User: The target is a response regulator transcription factor from a Chloroflexota bacterium, possibly just one domain of it.

Target sequence: MEPVTVLIVDDCPAARDGIRSILKTHADIRVVGEAEDALSGLEQALRLKPRIVLMDFQMPGTDVAEATRLVKESSPGTKVLGMLVHSAHIAPALAAGADGYLMKDAGRRELCRKILETAGGF

Starting nanobody, numbered sequentially along the chain: QVQLVESGGGLVQSGDSLRLSCTASGRLSDMLAAGWYRQAPGKRRELVADIFRGGTIDYADSVKGRFTISRDNTKDTVYLQMNSLKPEDTAVYYCNAISAIKIVRYWGKGTQVTVSS

This is the structural model for those sequences.
Amino acid sequence: MEPVTVLIVDDCPAARDGIRSILKTHADIRVVGEAEDALSGLEQALRLKPRIVLMDFQMPGTDVAEATRLVKESSPGTKVLGMLVHSAHIAPALAAGADGYLMKDAGRRELCRKILETAGGF
Amino acid sequence: QVQLVESGGGLVQSGDSLRLSCTASGRLSDMLAAGWYRQAPGKRRELVADIFRGGTIDYADSVKGRFTISRDNTKDTVYLQMNSLKPEDTAVYYCNAISAIKIVRYWGKGTQVTVSS
């Protein structure tokens, strides 16, 4: 009955705050870290080995695809859920090794459902 | 480009110890993480130990308590002390490091460790 551990990687403080607030209301999910760029996200993912990384694929000035690739290589038990704005980014996120994706305009219920679904290996 | 050069591998008996060294051509202090992976024939490369810039250390469960990772930033060298070696530890051991400056991994060429029964 261990909660699903989540690392939030997003350069926008308001986005991180919103995601954290949503996830805090769900007993089966625990946020274990937050990062504001791909490099810090990679370091924390390798150190903390969360079940899920919520990776914002829209972050400027970073190589999110390479960070995702390194997470999957180095922590194979970690699932990466890509947070996307445009459907054109779905294929690149999956090619980088993301285990799933969620459009950032999706509702709070869908976020939690997708996290639990992705952690369960669906 | 950073080069990583391993040394210290060899053939030993079950229960023996070995110490691996990995010297970086660049500054080890510029790395997020440095450490060791290993690959046995026909198997995937797997983590053995990582040491992070902040000092946190992560070991694979199979080596915990037997192996010790350390680093010396003045010599740009990462060490793996391997005690109580088992035949299951037989593999090519690869030094690796991840840059803190850019998102890229560097690999050494590997050093063979063979543990006979």
């Amino acid at each position: 009955m261990e909660p699903v551990t989540v690392l939030i990687v997003d350069d926008c403080p308001a986005a991180r705050d919103g995601i954290r607030s949503i996830l805090k209301t769900h007993a089966d999910i625990r946020v274990v870290g937050e990062a504001e760029d791909a490099l810090s996200g990679l370091e924390q993912a390798l150190r903390l080995k969360p079940r899920i990384v919520l990776m914002d694929f829209q972050m400027p000035g970073t190589d999110v695809a390479e960070a995702t690739r390194l997470v999957k290589e180095s922590s194979p038990g970690t699932k990466v859920l890509g947070m996307l704005v445009h459907s054109a980014h779905i294929a690149p996120a999956l090619a980088a090794g993301a285990d799933g994706y969620l459009m950032k305009d999706a509702g709070r219920r869908e976020l939690c459902r997708k996290i639990l679904e992705t952690a369960g290996g669906f | 480009q950073v080069q990583l050069v391993e040394s210290g591998g060899g053939l030993v008996q079950s229960g023996d110890s070995l110490r691996l060294s990995c010297t970086a051509s660049g500054r080890l202090s510029d790395m997020l993480a440095a450490g060791w992976y290993r690959q046995a024939p026909g198997k995937r490369r797997e983590l053995v130990a990582d040491i992070f810039r902040g000092g946190t250390i992560d070991y694979a469960d199979s080596v915990k308590g037997r192996f010790t990772i350390s680093r010396d930033n003045t010599k740009d060298t990462v060490y793996l002390q391997m005690n109580s070696l088992k035949p299951e530890d037989t593999a090519v051991y690869y030094c690796n490091a991840i840059s803190a400056i850019k998102i890229v991994r560097y690999w050494g060429k590997g050093t063979q460790v063979t543990v006979s029964s």

Advisor: All structures and binding effects here are computed rather than measured.

User: Rate D58W as a modification to the nanobody's binding.

Advisor: Neutral, most likely. Asp58, in the binder's CDR2, forms a salt bridge with target Lys49, and tryptophan packs against that lysine instead. Contact with the lysine's long carbon chain may make up for the lost charge pair. The starting design remains the template.

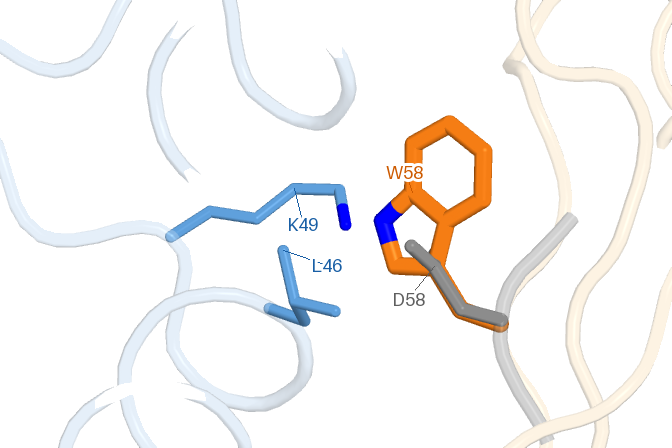
D58W near target Leu46 and Lys49, with the old side chain gray, the new one orange and target residues blue. Each close-up shows one of several predicted models, with close polar atoms joined by dashes; the text goes by what most predictions agree on, which may be fewer bonds.

User: Briefly: T56I+S99I and binding?

Advisor: Predicted to impair it greatly. The binder's Thr56, in CDR2, rests against target Arg47, while Ser99, in CDR3, grazes target Leu39. With both hydroxyls replaced by larger, greasy side chains, no reliable complex emerges. Either mutation could be responsible, and neither is kept.

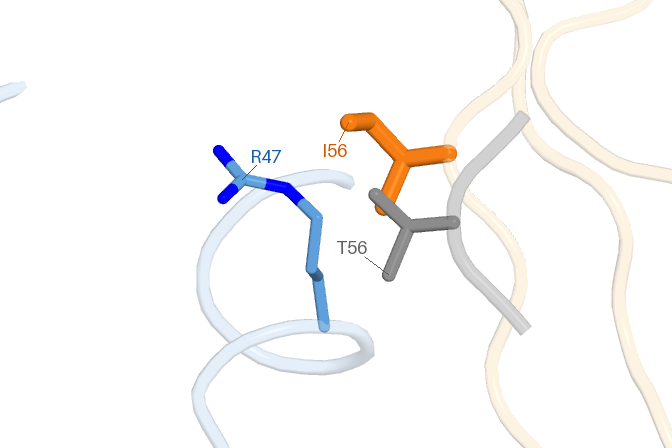
T56I beside target Arg47.

User: D58N: keep or toss, binding-wise?

Advisor: Toss; predicted binding worsens, and the nanobody's placement becomes uncertain. Asparagine is about the size of aspartate but cannot form the salt bridge to target Lys49. Since uncharged tryptophan is tolerated, the trouble may be giving up the charge without enough reach to make another contact.

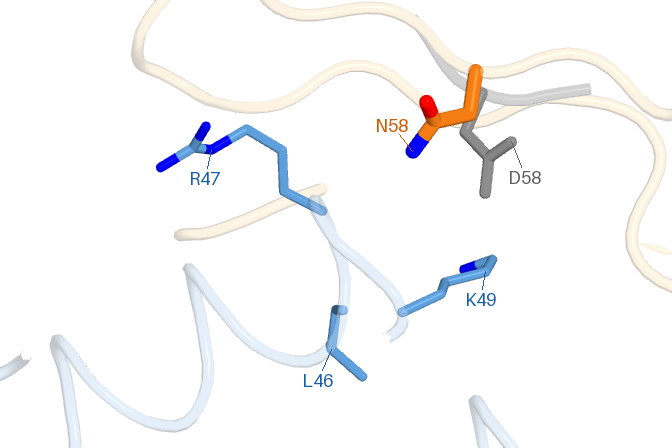
D58N with target Leu46, Arg47 and Lys49.

User: How does R105S rate for binding?

Advisor: Harmful, most likely, so it is dropped. Arg105, in the binder's CDR3, lies against target Leu70, forms a salt bridge with Glu73 and hydrogen-bonds to Ser74. Serine is uncharged and probably too short to cover that patch, and the candidate has no dependable binding geometry.

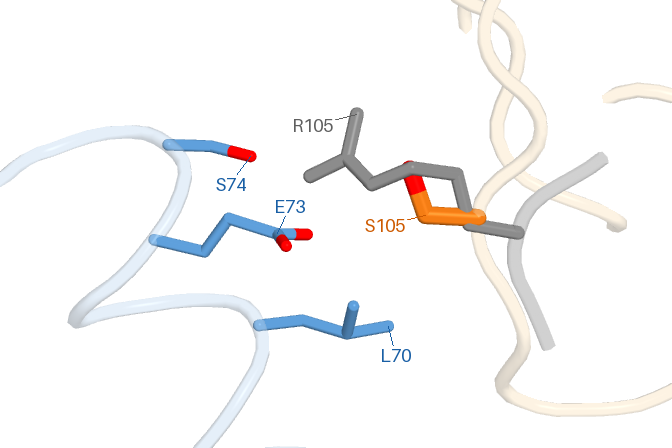
R105S facing target Leu70, Glu73 and Ser74.

User: In short, what does L32F do to binding?

Advisor: It is predicted to impair it. Leu32, in the binder's CDR1, nestles against Leu39, Leu42 and Glu43 on a target helix. Phenylalanine is also hydrophobic, but its broad, rigid ring may fit that space poorly. The modelled arrangement becomes doubtful, and leucine stays.

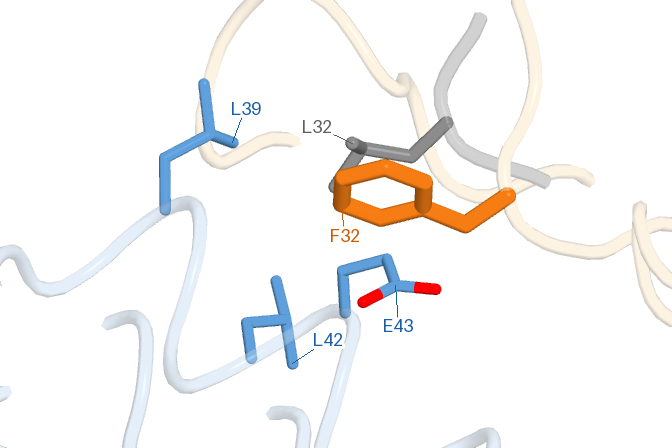
L32F against target Leu39, Leu42 and Glu43.

User: Keep or toss R105K?

Advisor: Toss; binding is expected to weaken. Lysine preserves the positive charge, yet the prediction does not settle on a complex. Arginine's longer side chain ends in a flat group with several hydrogen-bond donors, which may be what lets it engage target Glu73 and Ser74 together.

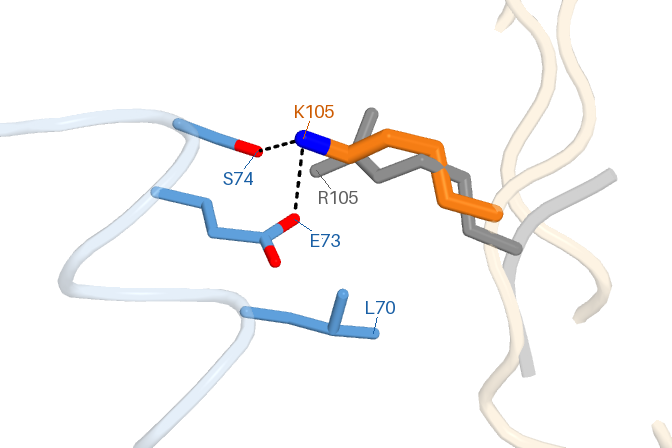
R105K near target Leu70, Glu73 and Ser74.

User: Rate R105F for its effect on binding.

Advisor: Very harmful, most likely, and not adopted. An aromatic ring could in principle cover target Leu70, as the arginine does, but it offers neither a charge for Glu73 nor a hydrogen bond for Ser74. No trustworthy docking is found.

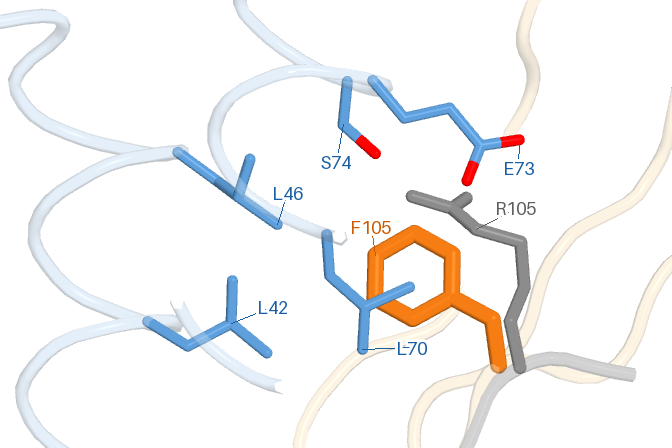
R105F among target Leu42, Leu46, Leu70, Glu73 and Ser74.

User: Briefly: R105L and binding?

Advisor: Strongly impairs it, by prediction, again leaving the complex unresolved. Like phenylalanine, leucine puts only hydrocarbon where the arginine meets target Glu73 and Ser74. Both fare worse than serine or lysine, suggesting that this site prefers a polar group. The template is unchanged.

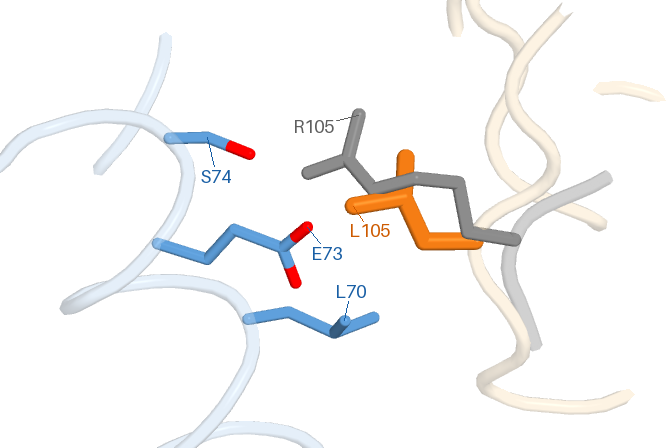
R105L beside target Leu70, Glu73 and Ser74.

User: I103M: keep or toss?

Advisor: Keep; predicted binding improves. Ile103, in the binder's CDR3, packs against target Ala38, Leu39, Glu66 and Ala67. Methionine gives up Glu66 but holds the three nonpolar partners, and the binder's Ala100 now meets target Leu39. The flexible, unbranched side chain may let the loop settle more snugly between the two helices. This candidate becomes the template.

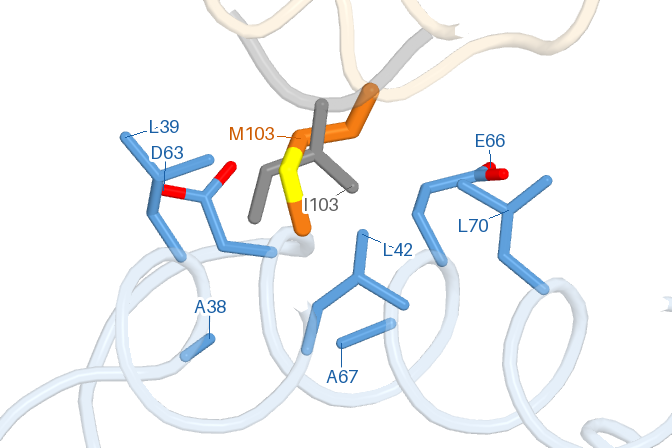
I103M with the surrounding target residues, including Ala38, Leu39, Glu66 and Ala67.

User: How would you rate T56L+V104S?

Advisor: Very harmful, most likely, so both are discarded. The binder's Thr56 sits against target Arg47, and Val104, in CDR3, only brushes target Leu70. The candidate cannot be placed with confidence. Leucine might suit the arginine poorly, or serine might unsettle the loop beside Met103, but the effects cannot be separated.

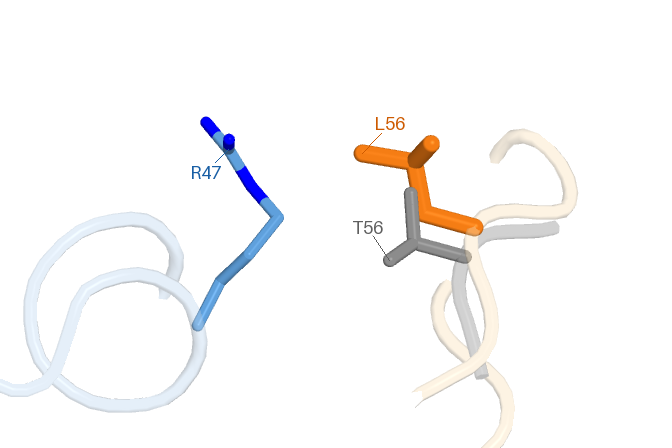
T56L next to target Arg47.

User: And R105L with Met103 in place: what happens to binding?

Advisor: The prediction is a steep decline, with no credible complex. In this template, the one clear contact of the binder's Arg105 is its hydrogen bond to target Ser74. Leucine cannot make that bond and also removes the positive charge near Glu73. Arginine stays.

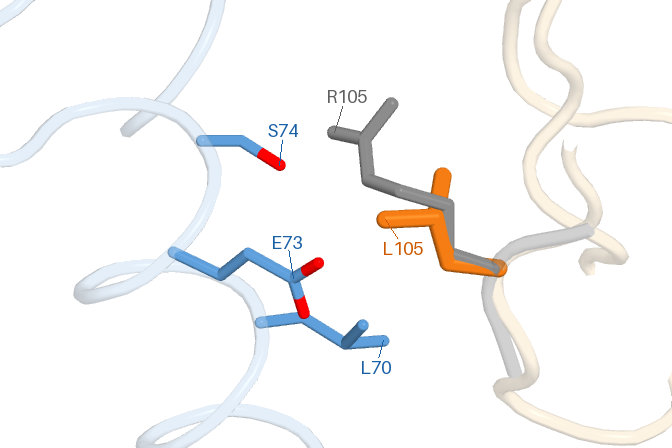
R105L on the Met103 template, with target Leu70, Glu73 and Ser74.

User: L32K+M103F: keep or toss, binding-wise?

Advisor: Toss; computed binding is far worse, and the orientation is uncertain. The binder's Leu32 covers target Leu39, Leu42 and Glu43, while Met103 covers Ala38, Leu39 and Ala67. Lysine brings a charge to a largely oily patch, and phenylalanine puts a stiff ring where a pliable chain fits. Either or both could be costly.

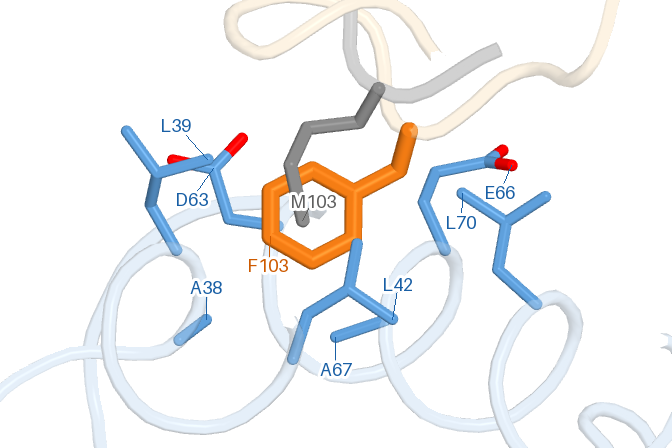
M103F laid onto the earlier design's pose, near target Ala38, Leu39 and Ala67.

User: Rate T56Y+D58Q as a modification to binding.

Advisor: Beneficial, most likely. The binder's Tyr56 packs on target Arg47 as threonine does, but offers an aromatic face, generally a good partner for arginine. Gln58 trades the salt bridge for hydrogen bonds to target Lys49 and the backbone of Leu46, perhaps because it reaches farther than aspartate or asparagine. The binder's Phe52 also gains contact with target Glu43 relative to the template. The credit belongs to the pair, and both enter the template.

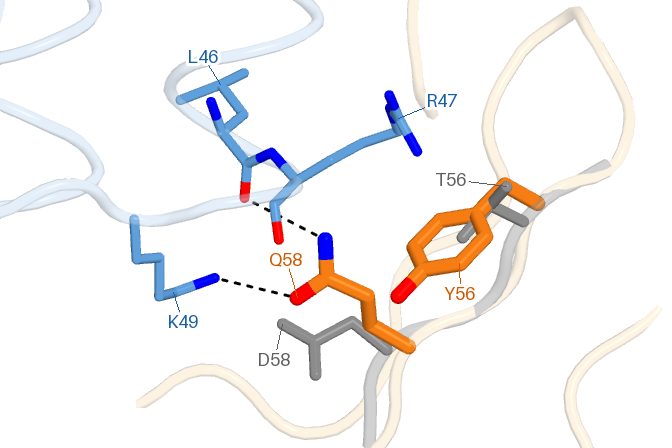
T56Y+D58Q with target Leu46, Arg47 and Lys49.

User: Briefly: Y56R and binding?

Advisor: Expected to impair it severely. The binder's Tyr56 leans on target Arg47, so the swap puts one positive charge beside another. Repulsion is a plausible cause, though the candidate yields no firm geometry to confirm it. Tyrosine is retained.

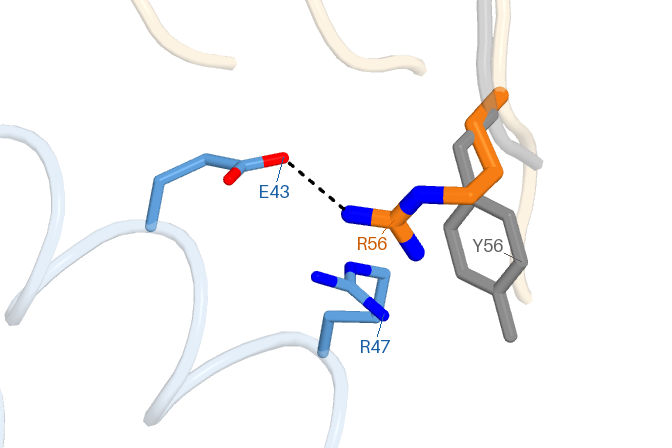
Y56R near target Glu43 and Arg47.

User: Keep or toss F52D+I98P?

Advisor: Toss; predicted binding falls sharply, with no convincing fit. Phe52, in the binder's CDR2, spreads over target Glu43, Leu46 and Arg47. Ile98, in CDR3, lightly touches target Leu42, Leu46 and Leu70. Aspartate removes the ring and brings a negative charge near Glu43, while proline may distort the base of CDR3. Their shares of the loss are unknown.

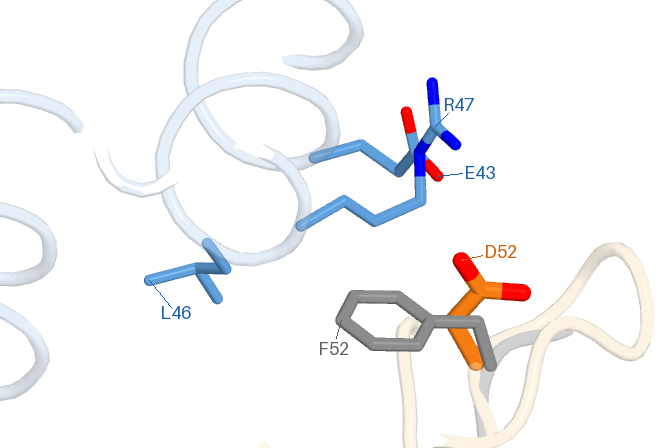
F52D laid onto the earlier design's pose, facing target Glu43, Leu46 and Arg47.

User: How does F52Y rate?

Advisor: Harmful to binding, most likely. Tyrosine still packs against target Glu43 and Leu46, but lacks phenylalanine's contact with Arg47. The added hydroxyl may be awkward to accommodate and nudge the ring from its preferred position. The template keeps Phe52.

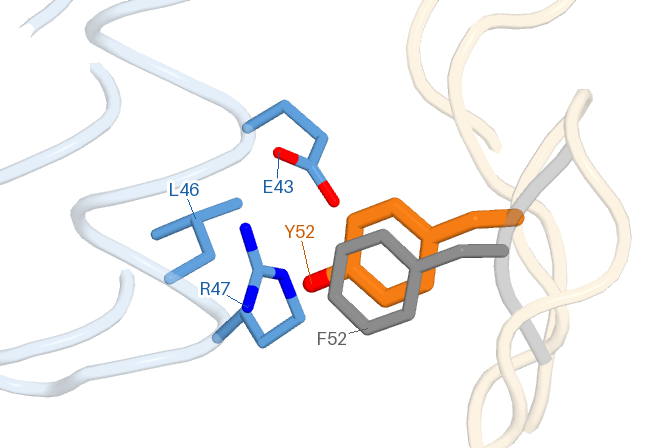
F52Y against target Glu43, Leu46 and Arg47.

User: R105E and binding?

Advisor: A large predicted loss, so it is rejected. In this template the binder's Arg105 pairs with target Glu73 and hydrogen-bonds to Ser74. Glutamate reverses the charge, probably turning attraction into repulsion, and no well-defined complex results.

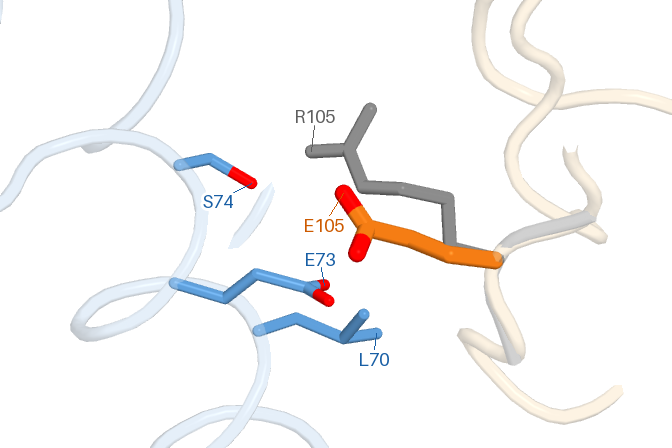
R105E laid onto the earlier design's pose, near target Leu70, Glu73 and Ser74.

User: L32I+F52Y: keep or toss?

Advisor: Toss; modelled binding worsens greatly. The binder's Ile32 holds target Leu39 and Leu42 but loses Glu43. Tyr52 keeps all three of phenylalanine's partners here and adds a hydrogen bond to the backbone of target Leu46, yet the binder's Gln58 loses its bond to target Lys49. The drop exceeds that of F52Y alone, suggesting that isoleucine's branching near the backbone adds a cost, at least in this pairing.

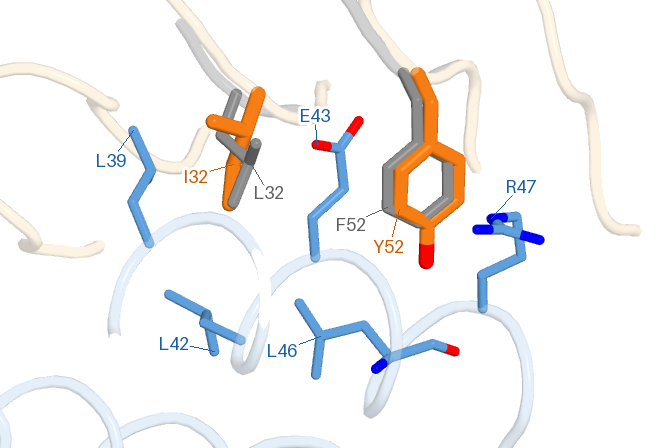
L32I+F52Y along target Leu39, Leu42, Glu43, Leu46 and Arg47.

User: Rate A33L as a modification to the nanobody's binding.

Advisor: Beneficial, most likely. Ala33, in the binder's CDR1, has no consistent contact with the target, whereas leucine just reaches target Leu46. So faint a touch does not fully explain the gain; the larger side chain may fill a gap or support neighboring binder residues. Leu33 joins the template.

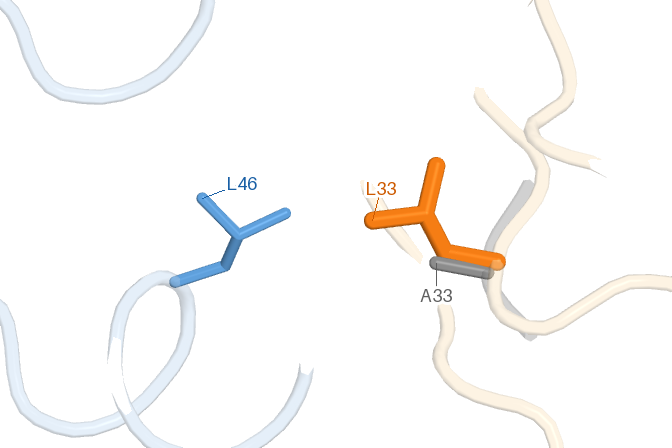
A33L beside target Leu46.

User: Which design comes out best overall?

Advisor: The one carrying A33L+T56Y+D58Q+I103M. It is predicted to bind far better than the starting nanobody, with a confidently modelled interface.

Its sequence: QVQLVESGGGLVQSGDSLRLSCTASGRLSDMLLAGWYRQAPGKRRELVADIFRGGYIQYADSVKGRFTISRDNTKDTVYLQMNSLKPEDTAVYYCNAISAIKMVRYWGKGTQVTVSS

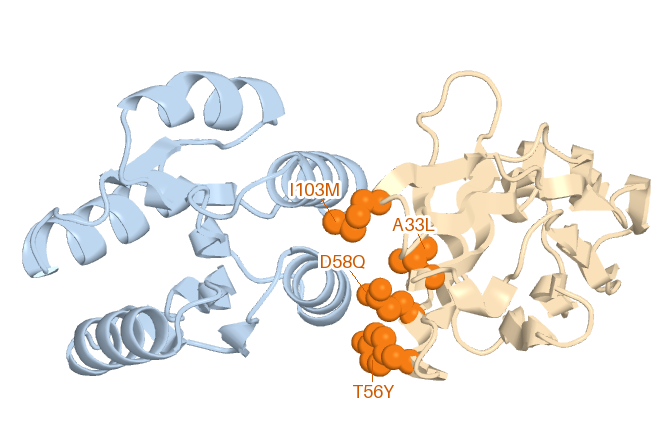
The whole final complex, with the target pale blue, the binder pale orange and side chains that differ from the start shown as orange spheres.

User: What does this target want from a binder?

Advisor: The predictions favor well-fitted hydrophobic side chains across two target helices, with specific polar contacts at the edges. In the middle, the binder's Leu32 covers target Leu39, Leu42 and Glu43, and flexible Met103 meets Ala38, Leu39, Leu42 and Ala67. The binder's Ala100 and Ile98 add packing on target Leu39 and Leu70, respectively, and leucine is preferred to alanine at position 33.

In CDR2, they favor phenylalanine at 52, over target Glu43, Leu46 and Arg47, plus the pairing of Tyr56 against Arg47 with Gln58 bonded to Lys49 and the Leu46 backbone. At the other edge, they favor arginine at binder position 105, engaging target Glu73 and Ser74. Every replacement tried there does worse, especially the hydrophobic and acidic ones.

They argue against arginine at 56, asparagine at 58, phenylalanine at 32 and tyrosine at 52. Even conservative swaps can lower predicted binding here, so shape and reach appear to matter alongside charge and hydrophobicity.